The target is a low molecular weight protein arginine phosphatase from Cyanobacteriota.

Target sequence: MKILFVCDGNICRSPTAATFFCSILENGSIEVRSAGIYASEGQPMINKMQQTLAEYGFSVEHCSQKISSENLAWADLIFTMTRPQKFLLISMVPAIADKVYTIQEYIGHPAQDIPVPHGETLQAYRQCAEFIQRSCVLLYRELCQAGCDRNK

Starting minibinder: NEEERAERFLLRLARRMADFFRKHEPSDSSLIRLMSAFAKIFKAVESDGGFDDDVERRAEKRFDDALEEAKDDDDDDEDFEELLAKNFV

Modelled complex:
């Protein structure tokens, strides 16, 4: 199974989601990438999120990438951080609409988004990361339940 | 119902934005501003006590104004990296 996490710039939320989701995988059956709708190529994760993830014990080497026909086709499931991102992505590429979800809607909270950090403080980044981590745990549980229903 | 009507409206705006990107190929700065405006409109449509003709008209006017600003691409005074960090963390 191949999963693509998507945000706008691929320097904060989506690479954080990819990092936490990879950290809870127990085998190599799930491959994970991240991208941004309007990313500059090759940018590192924003410094305060790198510092935040270091507090969790992660040393992340990340290079931002833009969504492309290649990475969108590679993915079996695409998870956006927000509903606006989902709506824009499926409008740009209607053919992939059936594999695009927000993280929150897939785990049963369709009216919720994963917002940008509320401010420039490290604490704002910690709160954002904590929310993403909890969402990734619930997402993994949903995907494991779907894997039990393999006749889909 | 109001929720389905709001969703259809927001999808129509998203399609208009996608069409604009394809036809005009706006600068990265203009794209960032337009996406930020769209996200704000999305919140405004979802956050009040209902979606009616007045909410729709105001939201569409905000979107139309943001599109016109994106067409006028020549007065950007912020660089792409600053806009990205400000709007897309």
């Amino acid at each position: 199974m191949k999963i693509l996490f998507v945000c706008d710039g691929n320097i904060c939320r989506s690479p954080t989601a990819a990092t936490f989701f990879c950290s809870i995988l127990e085998n190599g059956s799930i491959e994970v990438r991240s991208a941004g709708i309007y990313a500059s190529e090759g940018q590192p994760m924003i410094n305060k999120m790198q510092q935040t993830l270091a507090e969790y014990g992660f040393s992340v080497e990340h290079c931002s990438q833009k969504i492309s026909s290649e990475n969108l086709a590679w993915a079996d499931l695409i998870f956006t951080m927000t509903r606006p991102q989902k709506f824009l992505l499926i409008s740009m590429v209607p053919a992939i609409a059936d594999k695009v979800y927000t993280i929150q809607e897939y785990i049963g909270h369709p009216a919720q988004d994963i917002p940008v950090p509320h401010g420039e403080t490290l604490q704002a980044y910690r709160q954002c990361a904590e929310f993403i981590q909890r969402s990734c745990v619930l997402l993994y549980r949903e995907l494991c339940q779907a894997g039990c229903d393999r006749n889909k | 119902n109001e929720e389905e009507r709001a969703e259809r409206f927001l999808l129509r705006l998203a399609r208009r934005m996608a069409d604009f990107f394809r036809k005009h190929e706006p600068s990265d700065s203009s794209l960032i501003r337009l996406m930020s405006a769209f996200a704000k409109i999305f919140k405004a449509v979802e956050s009040d006590g209902g979606f009616d003709d007045d909410v729709e008209r105001r939201a569409e006017k905000r979107f139309d104004d943001a599109l016109e600003e994106a067409k006028d691409d020549d007065d950007d005074d912020e660089d792409f990296e600053e806009l990205l960090a400000k709007n897309f963390v």

All structures and binding outcomes described here come from computation, and none has been measured.

The first step mutates the binder's Phe38 to Tyr, in helix 2, and the modelled interface improves greatly. Both rings rest against target Pro84, a common pairing for aromatic side chains. The added hydroxyl finds no evident partner, so the contacts leave the gain unexplained. This design becomes the incumbent, the best so far.

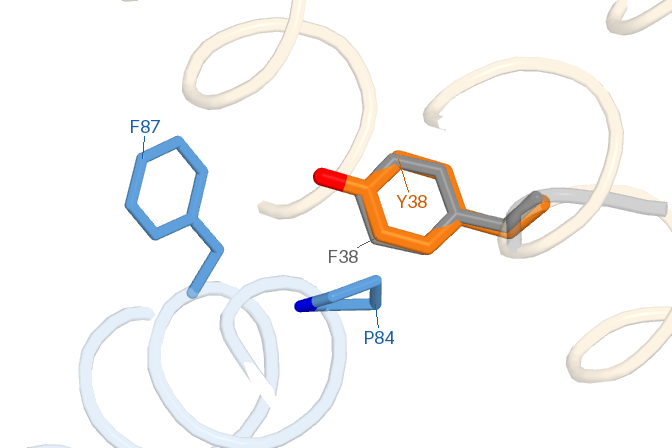
Binder Phe38 to Tyr beside target Pro84 and Phe87, with the old side chain gray, the new one orange and the target's residues blue. Throughout, dashed lines are the polar contacts of just the one model drawn; some don't hold up in repeat predictions, and the text doesn't count them.

Next the binder takes Phe21 to Leu, Tyr38 to Phe and Leu84 to Thr, and ranks about level with the incumbent, which stays. Leu21 only grazes target Leu88, where the ring had packed, and Thr84 lets go of target Gly9 and Ile11. Binder position 38 still meets target Pro84. Undoing the earlier mutation costs nothing apparent in this company, which cautions against treating the hydroxyl as essential.

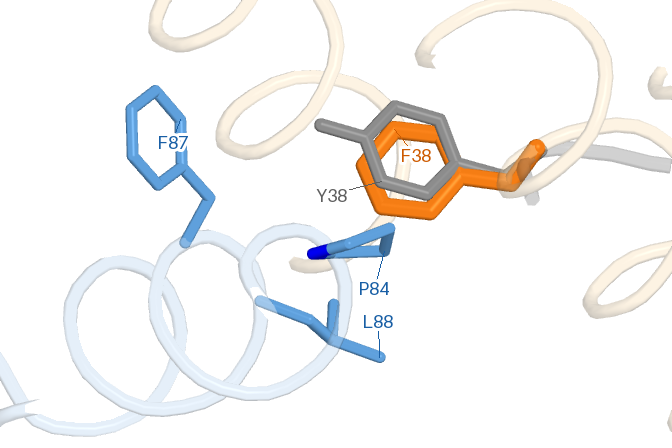
Binder Tyr38 to Phe, with target Pro84, Phe87 and Leu88.

With Ala14 to Val, Ile32 to Ala and Phe80 to Asn, the binder ranks far lower. Val14 reaches beyond target Phe87 to Leu88 and Ser91, but its helix 1 neighbours Leu11, Met17 and Ala18 each lose packing. Binder positions 32 and 80 both withdraw from target Tyr38. The branched valine may prop helix 1 away from the surface, though the other mutations could share the blame.

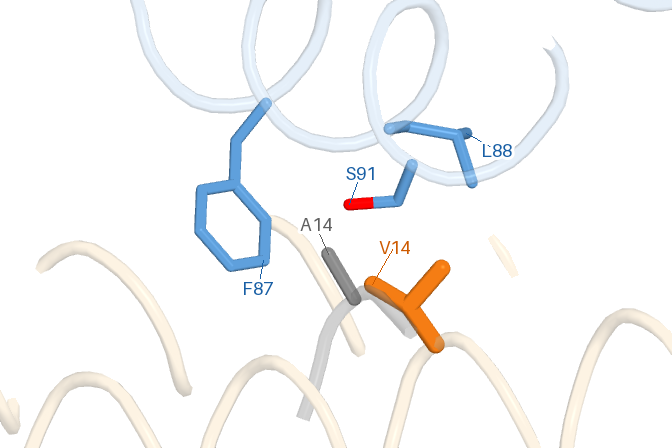
Binder Ala14 to Val, with target Phe87, Leu88 and Ser91.

The binder's Met35 to Tyr and Phe88 to Ala together make the modelled interaction stronger. Tyr35 keeps the methionine's contacts with target Tyr38 and Leu88, extends to Pro84, and packs against and hydrogen-bonds to Asp8. Ala88 gives up a ring's contact with that aspartate but forms a backbone hydrogen bond with target Gly9. Binder Val89 gains one with target Arg13, while binder Leu84 leaves target Ile11. Either mutation could be responsible, and both pass into the new incumbent.

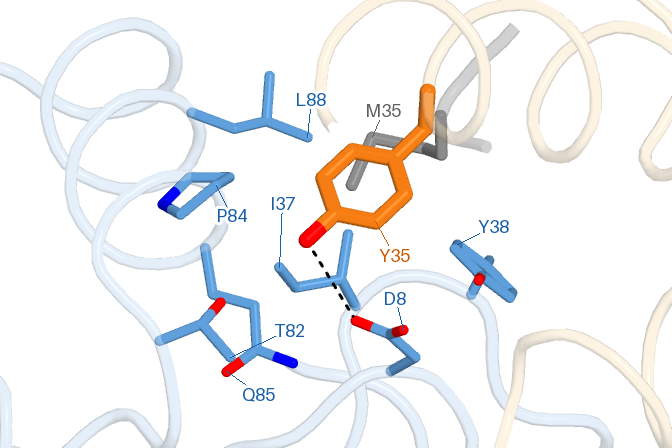
Binder Met35 to Tyr among target Asp8, Tyr38, Pro84 and Leu88.

Changing the binder's Ala6 to Lys, Leu84 to Arg and Asn87 to Ile leaves the ranking essentially unchanged. Position 6 stays clear of the target. In helix 4, Arg84 turns a glancing contact with target Ser40 into a hydrogen bond, and Ile87 sits more firmly against target Asp8. The incumbent is kept despite these additions.

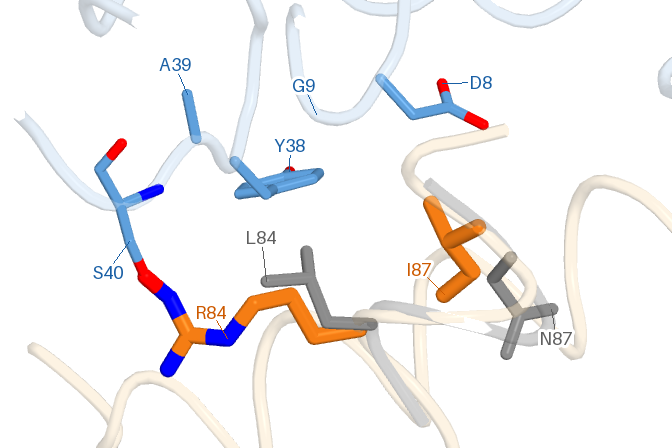
Binder Leu84 to Arg and Asn87 to Ile, near target Asp8, Gly9 and Ser40.

The following step combines Ala14 to Pro, Arg22 to Glu and Leu84 to Ile in the binder, and the modelled interface deteriorates severely. No reliable placement on the target emerges. Binder Arg22 and Leu84 had only brushed the target, whereas Ala14 lay against target Phe87. Proline, which lacks the amide hydrogen needed within a helix, is the likeliest culprit.

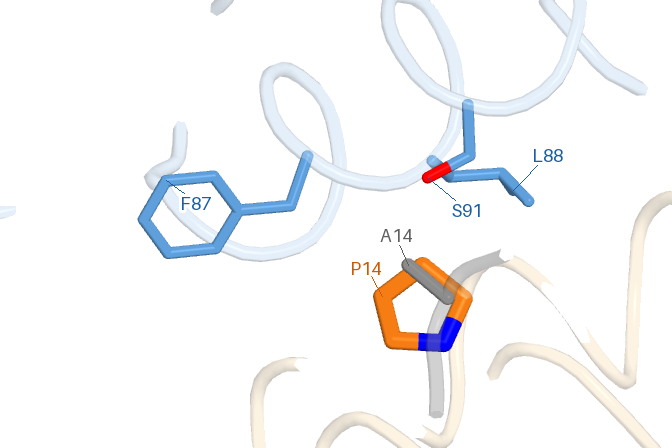
Binder Ala14 to Pro, with target Phe87, Leu88 and Ser91.

A binder carrying Leu11 to Ile, Ala14 to Gly and Leu84 to Tyr ranks much lower. Tyr84 spreads over the target's loops, including Ile11 and Tyr38, and hydrogen-bonds to the backbone of Gly9 and Ser40. In helix 1, however, Ile11 loses target Ile90 and Gly14 loses target Phe87. Glycine also tends to loosen helices, so damage here plausibly outweighs anything the tyrosine offers.

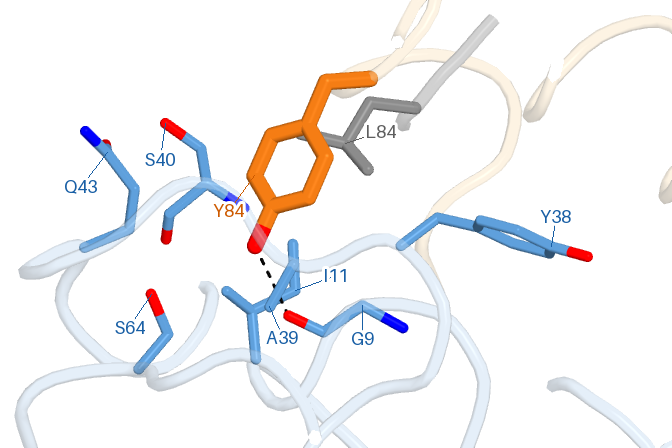
Binder Leu84 to Tyr, with target Gly9, Ile11, Tyr38 and Ser40.

Mutating the binder's Tyr35 to Phe and Asn87 to His makes no real difference to the modelled interaction. Phe35 cannot hydrogen-bond to target Asp8, but it retains the tyrosine's packing and adds target Gln85. His87 skims Asp8 much as the asparagine did. This suggests that the ring at position 35 matters more than its hydroxyl. The incumbent keeps Tyr35.

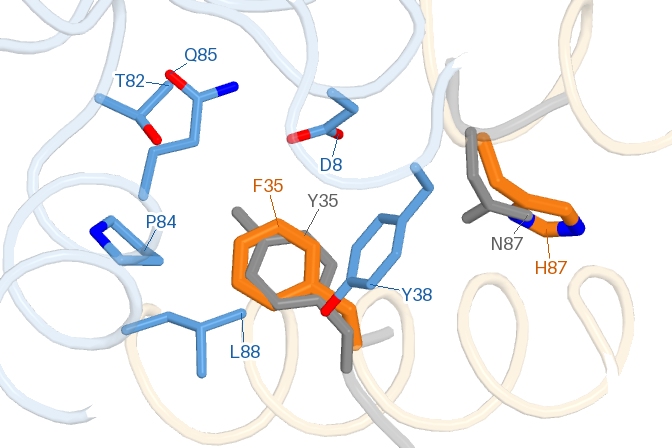
Binder Tyr35 to Phe and Asn87 to His, with target Asp8, Tyr38, Pro84 and Gln85.

On its own, the binder's Leu84 to Arg ranks alongside the incumbent and is not adopted. Where leucine made only light contact, arginine packs against target Ala39 and Ser40 and hydrogen-bonds to the serine. Elsewhere, binder Glu46 comes close to the similarly charged target Asp113. The new hydrogen bond may do little more than replace one with water.

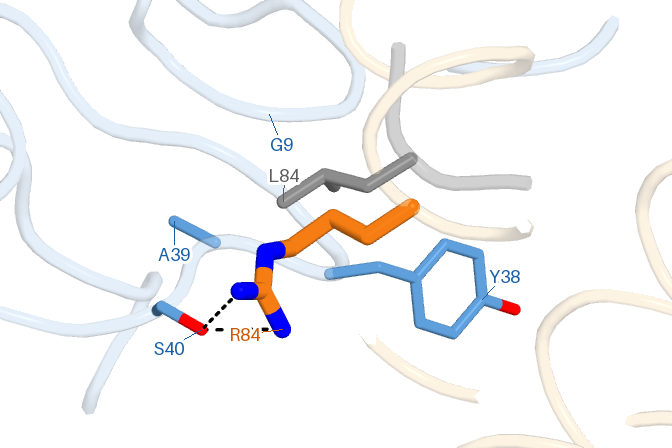
Binder Leu84 to Arg beside target Ala39 and Ser40.

When Ala14 to Pro is the binder's only mutation, the design ranks far lower. The alanine's fit against target Phe87 gives way to a complex that cannot be modelled with confidence. Proline here is therefore enough to cause the collapse seen earlier, probably by distorting helix 1.

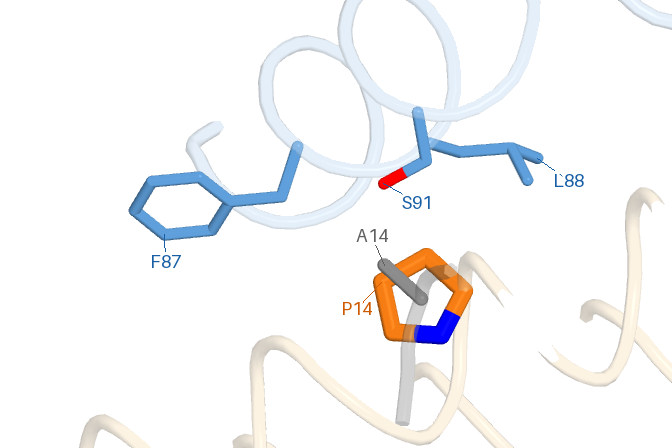
Binder Ala14 to Pro as a single mutation, with target Phe87, Leu88 and Ser91.

Ala18 to Asn and Ile32 to Val in the binder give a weaker modelled interaction. Asn18 still touches target Ser91 and Met92 and now hydrogen-bonds to the serine's side chain and backbone, while Val32 stays on target Tyr38. Yet binder Leu11, Ala14 and Tyr35 lose target Ile90, Phe87 and Pro84, respectively. Accommodating the larger, polar asparagine may shift the binder, although the valine's part cannot be separated.

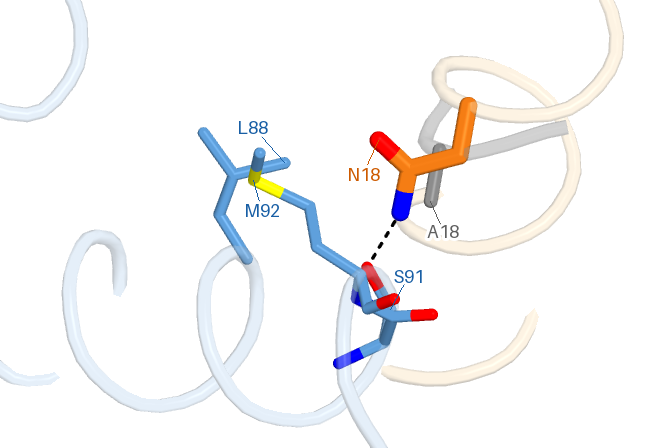
Binder Ala18 to Asn, with target Leu88, Ser91 and Met92.

The modelled interface deteriorates sharply when the binder receives Leu10 to His, Phe42 to Gln and Glu46 to Arg. His10 remains on target Phe87, but Gln42 holds only Pro84 of the target's Arg83, Pro84 and Phe87 patch. Arg46 forfeits the salt bridge to target Arg83, whose charge it now shares. Binder Glu7 and Leu11 also slip off target Phe87. New hydrogen bonds from binder Tyr38 to the target backbone apparently cannot offset the lost nonpolar cover and charge pairing.

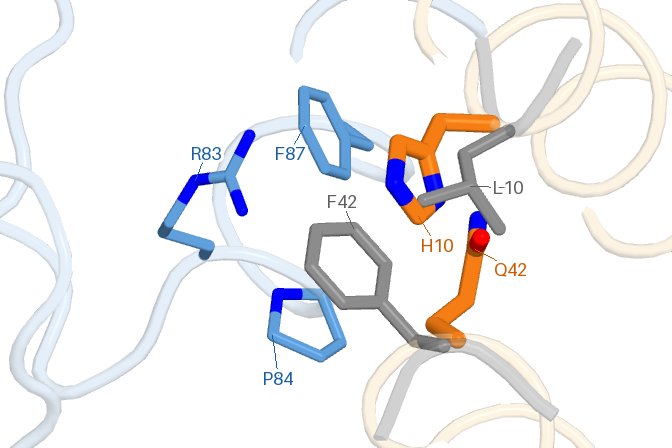
Binder Phe42 to Gln and Leu10 to His, with target Arg83, Pro84 and Phe87.

Phe80 to Tyr, in the binder's helix 4, leaves the ranking about where it was. The phenylalanine scarcely reached target Ser40, and the new hydroxyl hydrogen-bonds to it. As with binder Arg84, engaging this serine brings no predicted benefit, and the incumbent stands.

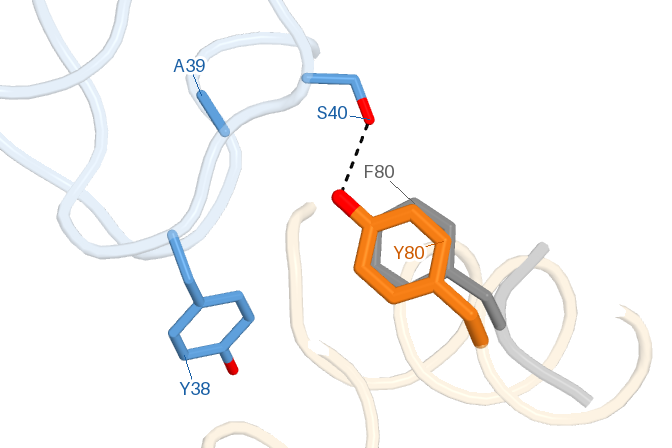
Binder Phe80 to Tyr, with target Tyr38, Ala39 and Ser40.

With Asp28 to Glu, Leu31 to Glu and Val89 to Gly, the binder ranks higher. The longer Glu28 converts a faint contact with target Lys66 into a salt bridge and packs against target Tyr38. Glu31 packs against and hydrogen-bonds to that same tyrosine, where leucine had no lasting contact. Terminal Gly89 gives up valine's packing on target Cys12, Val116 and Pro117 and its hydrogen bonds to Arg13, but binder Asn87 now bonds to that arginine through its backbone and settles against target Asp8. The glutamates are a plausible, though unproven, source of the gain. All three mutations enter the incumbent.

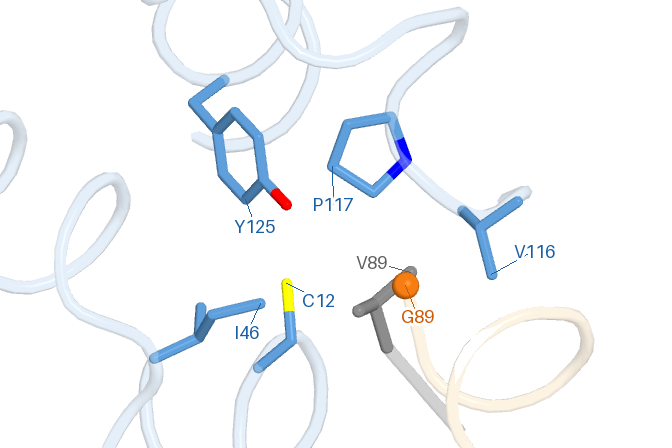
Binder Val89 to Gly, with target Cys12, Ile46, Val116, Pro117 and Tyr125.

The modelled interaction holds steady after the binder's Glu7 to Lys and Glu31 to Gln, and neither is kept. Lys7 lies against target Phe87 as glutamate did, presumably using its hydrocarbon stem. Gln31 preserves both the packing and the hydrogen bond with target Tyr38. Neither position seems to need a negative charge.

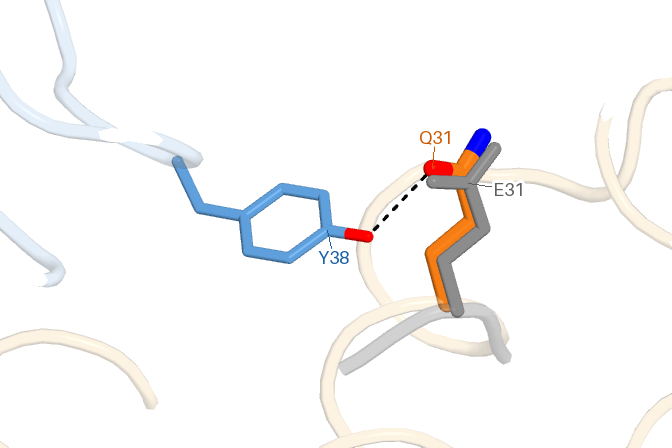
Binder Glu31 to Gln beside target Tyr38.

Ala6 to Lys alone moves the binder neither up nor down appreciably, so the incumbent remains. Neither side chain makes steady contact with the target, which probably explains the tolerance.

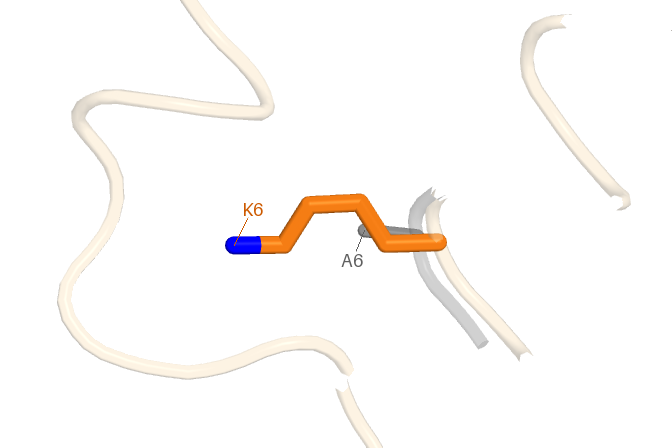
Binder Ala6 to Lys, with no target residue near enough to be drawn.

Pairing Arg15 to Tyr with Phe42 to Leu makes the binder rank lower. Tyr15 packs against target Ser91, which arginine only grazed, and hydrogen-bonds to it through its backbone. Leu42 retains target Arg83, Pro84 and Phe87, and binder Tyr38 also reaches target Phe87, but binder Asn87 loses its bond to target Arg13. Leucine may cover the patch less well than a flat ring, though the contacts do not settle which mutation is costly.

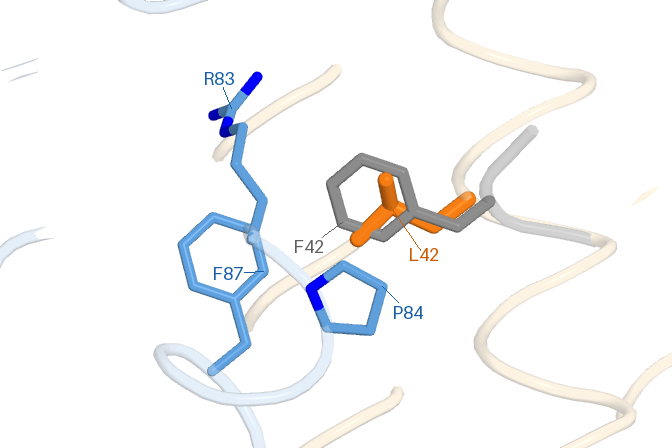
Binder Phe42 to Leu, with target Arg83, Pro84 and Phe87.

The best design overall carries Asp28 to Glu, Leu31 to Glu, Met35 to Tyr, Phe38 to Tyr, Phe88 to Ala and Val89 to Gly. It ranks far higher than the starting binder, and its interface is predicted with confidence.

Final sequence: NEEERAERFLLRLARRMADFFRKHEPSESSEIRLYSAYAKIFKAVESDGGFDDDVERRAEKRFDDALEEAKDDDDDDEDFEELLAKNAG

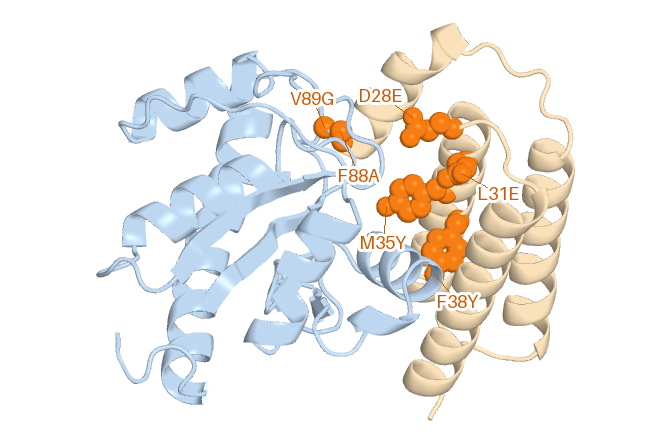
The whole final complex, with the target pale blue, the binder pale orange and side chains that differ from the start as orange spheres.

The predictions favor a binder that covers the target helix running from Arg83 to Met92. On binder helix 1, that means nonpolar residues at 10, 11 and 17 against target Phe87, Ile90 and Leu88, with small, helix-friendly alanines at 14 and 18. On helix 2, they favor aromatic rings at 35, 38 and 42 around target Pro84, with tyrosine the best supported choice at 38. At the edges, the preferred design pairs binder Glu46 with target Arg83 and binder Glu28 with target Lys66, and places Glu31, for which glutamine appears to serve, against target Tyr38. Small residues at binder positions 88 and 89 are compatible with improvement.

The clearest thing to avoid is proline at binder position 14. Valine or glycine there, asparagine at 18, replacement of Phe42 and charge reversal at 46 all appear in lower-ranking designs, though always with other mutations. Added hydrogen bonds to target Ser40 or Ser91 bring no predicted gain in these designs, and the predictions favor keeping the central helix packing intact over acquiring them.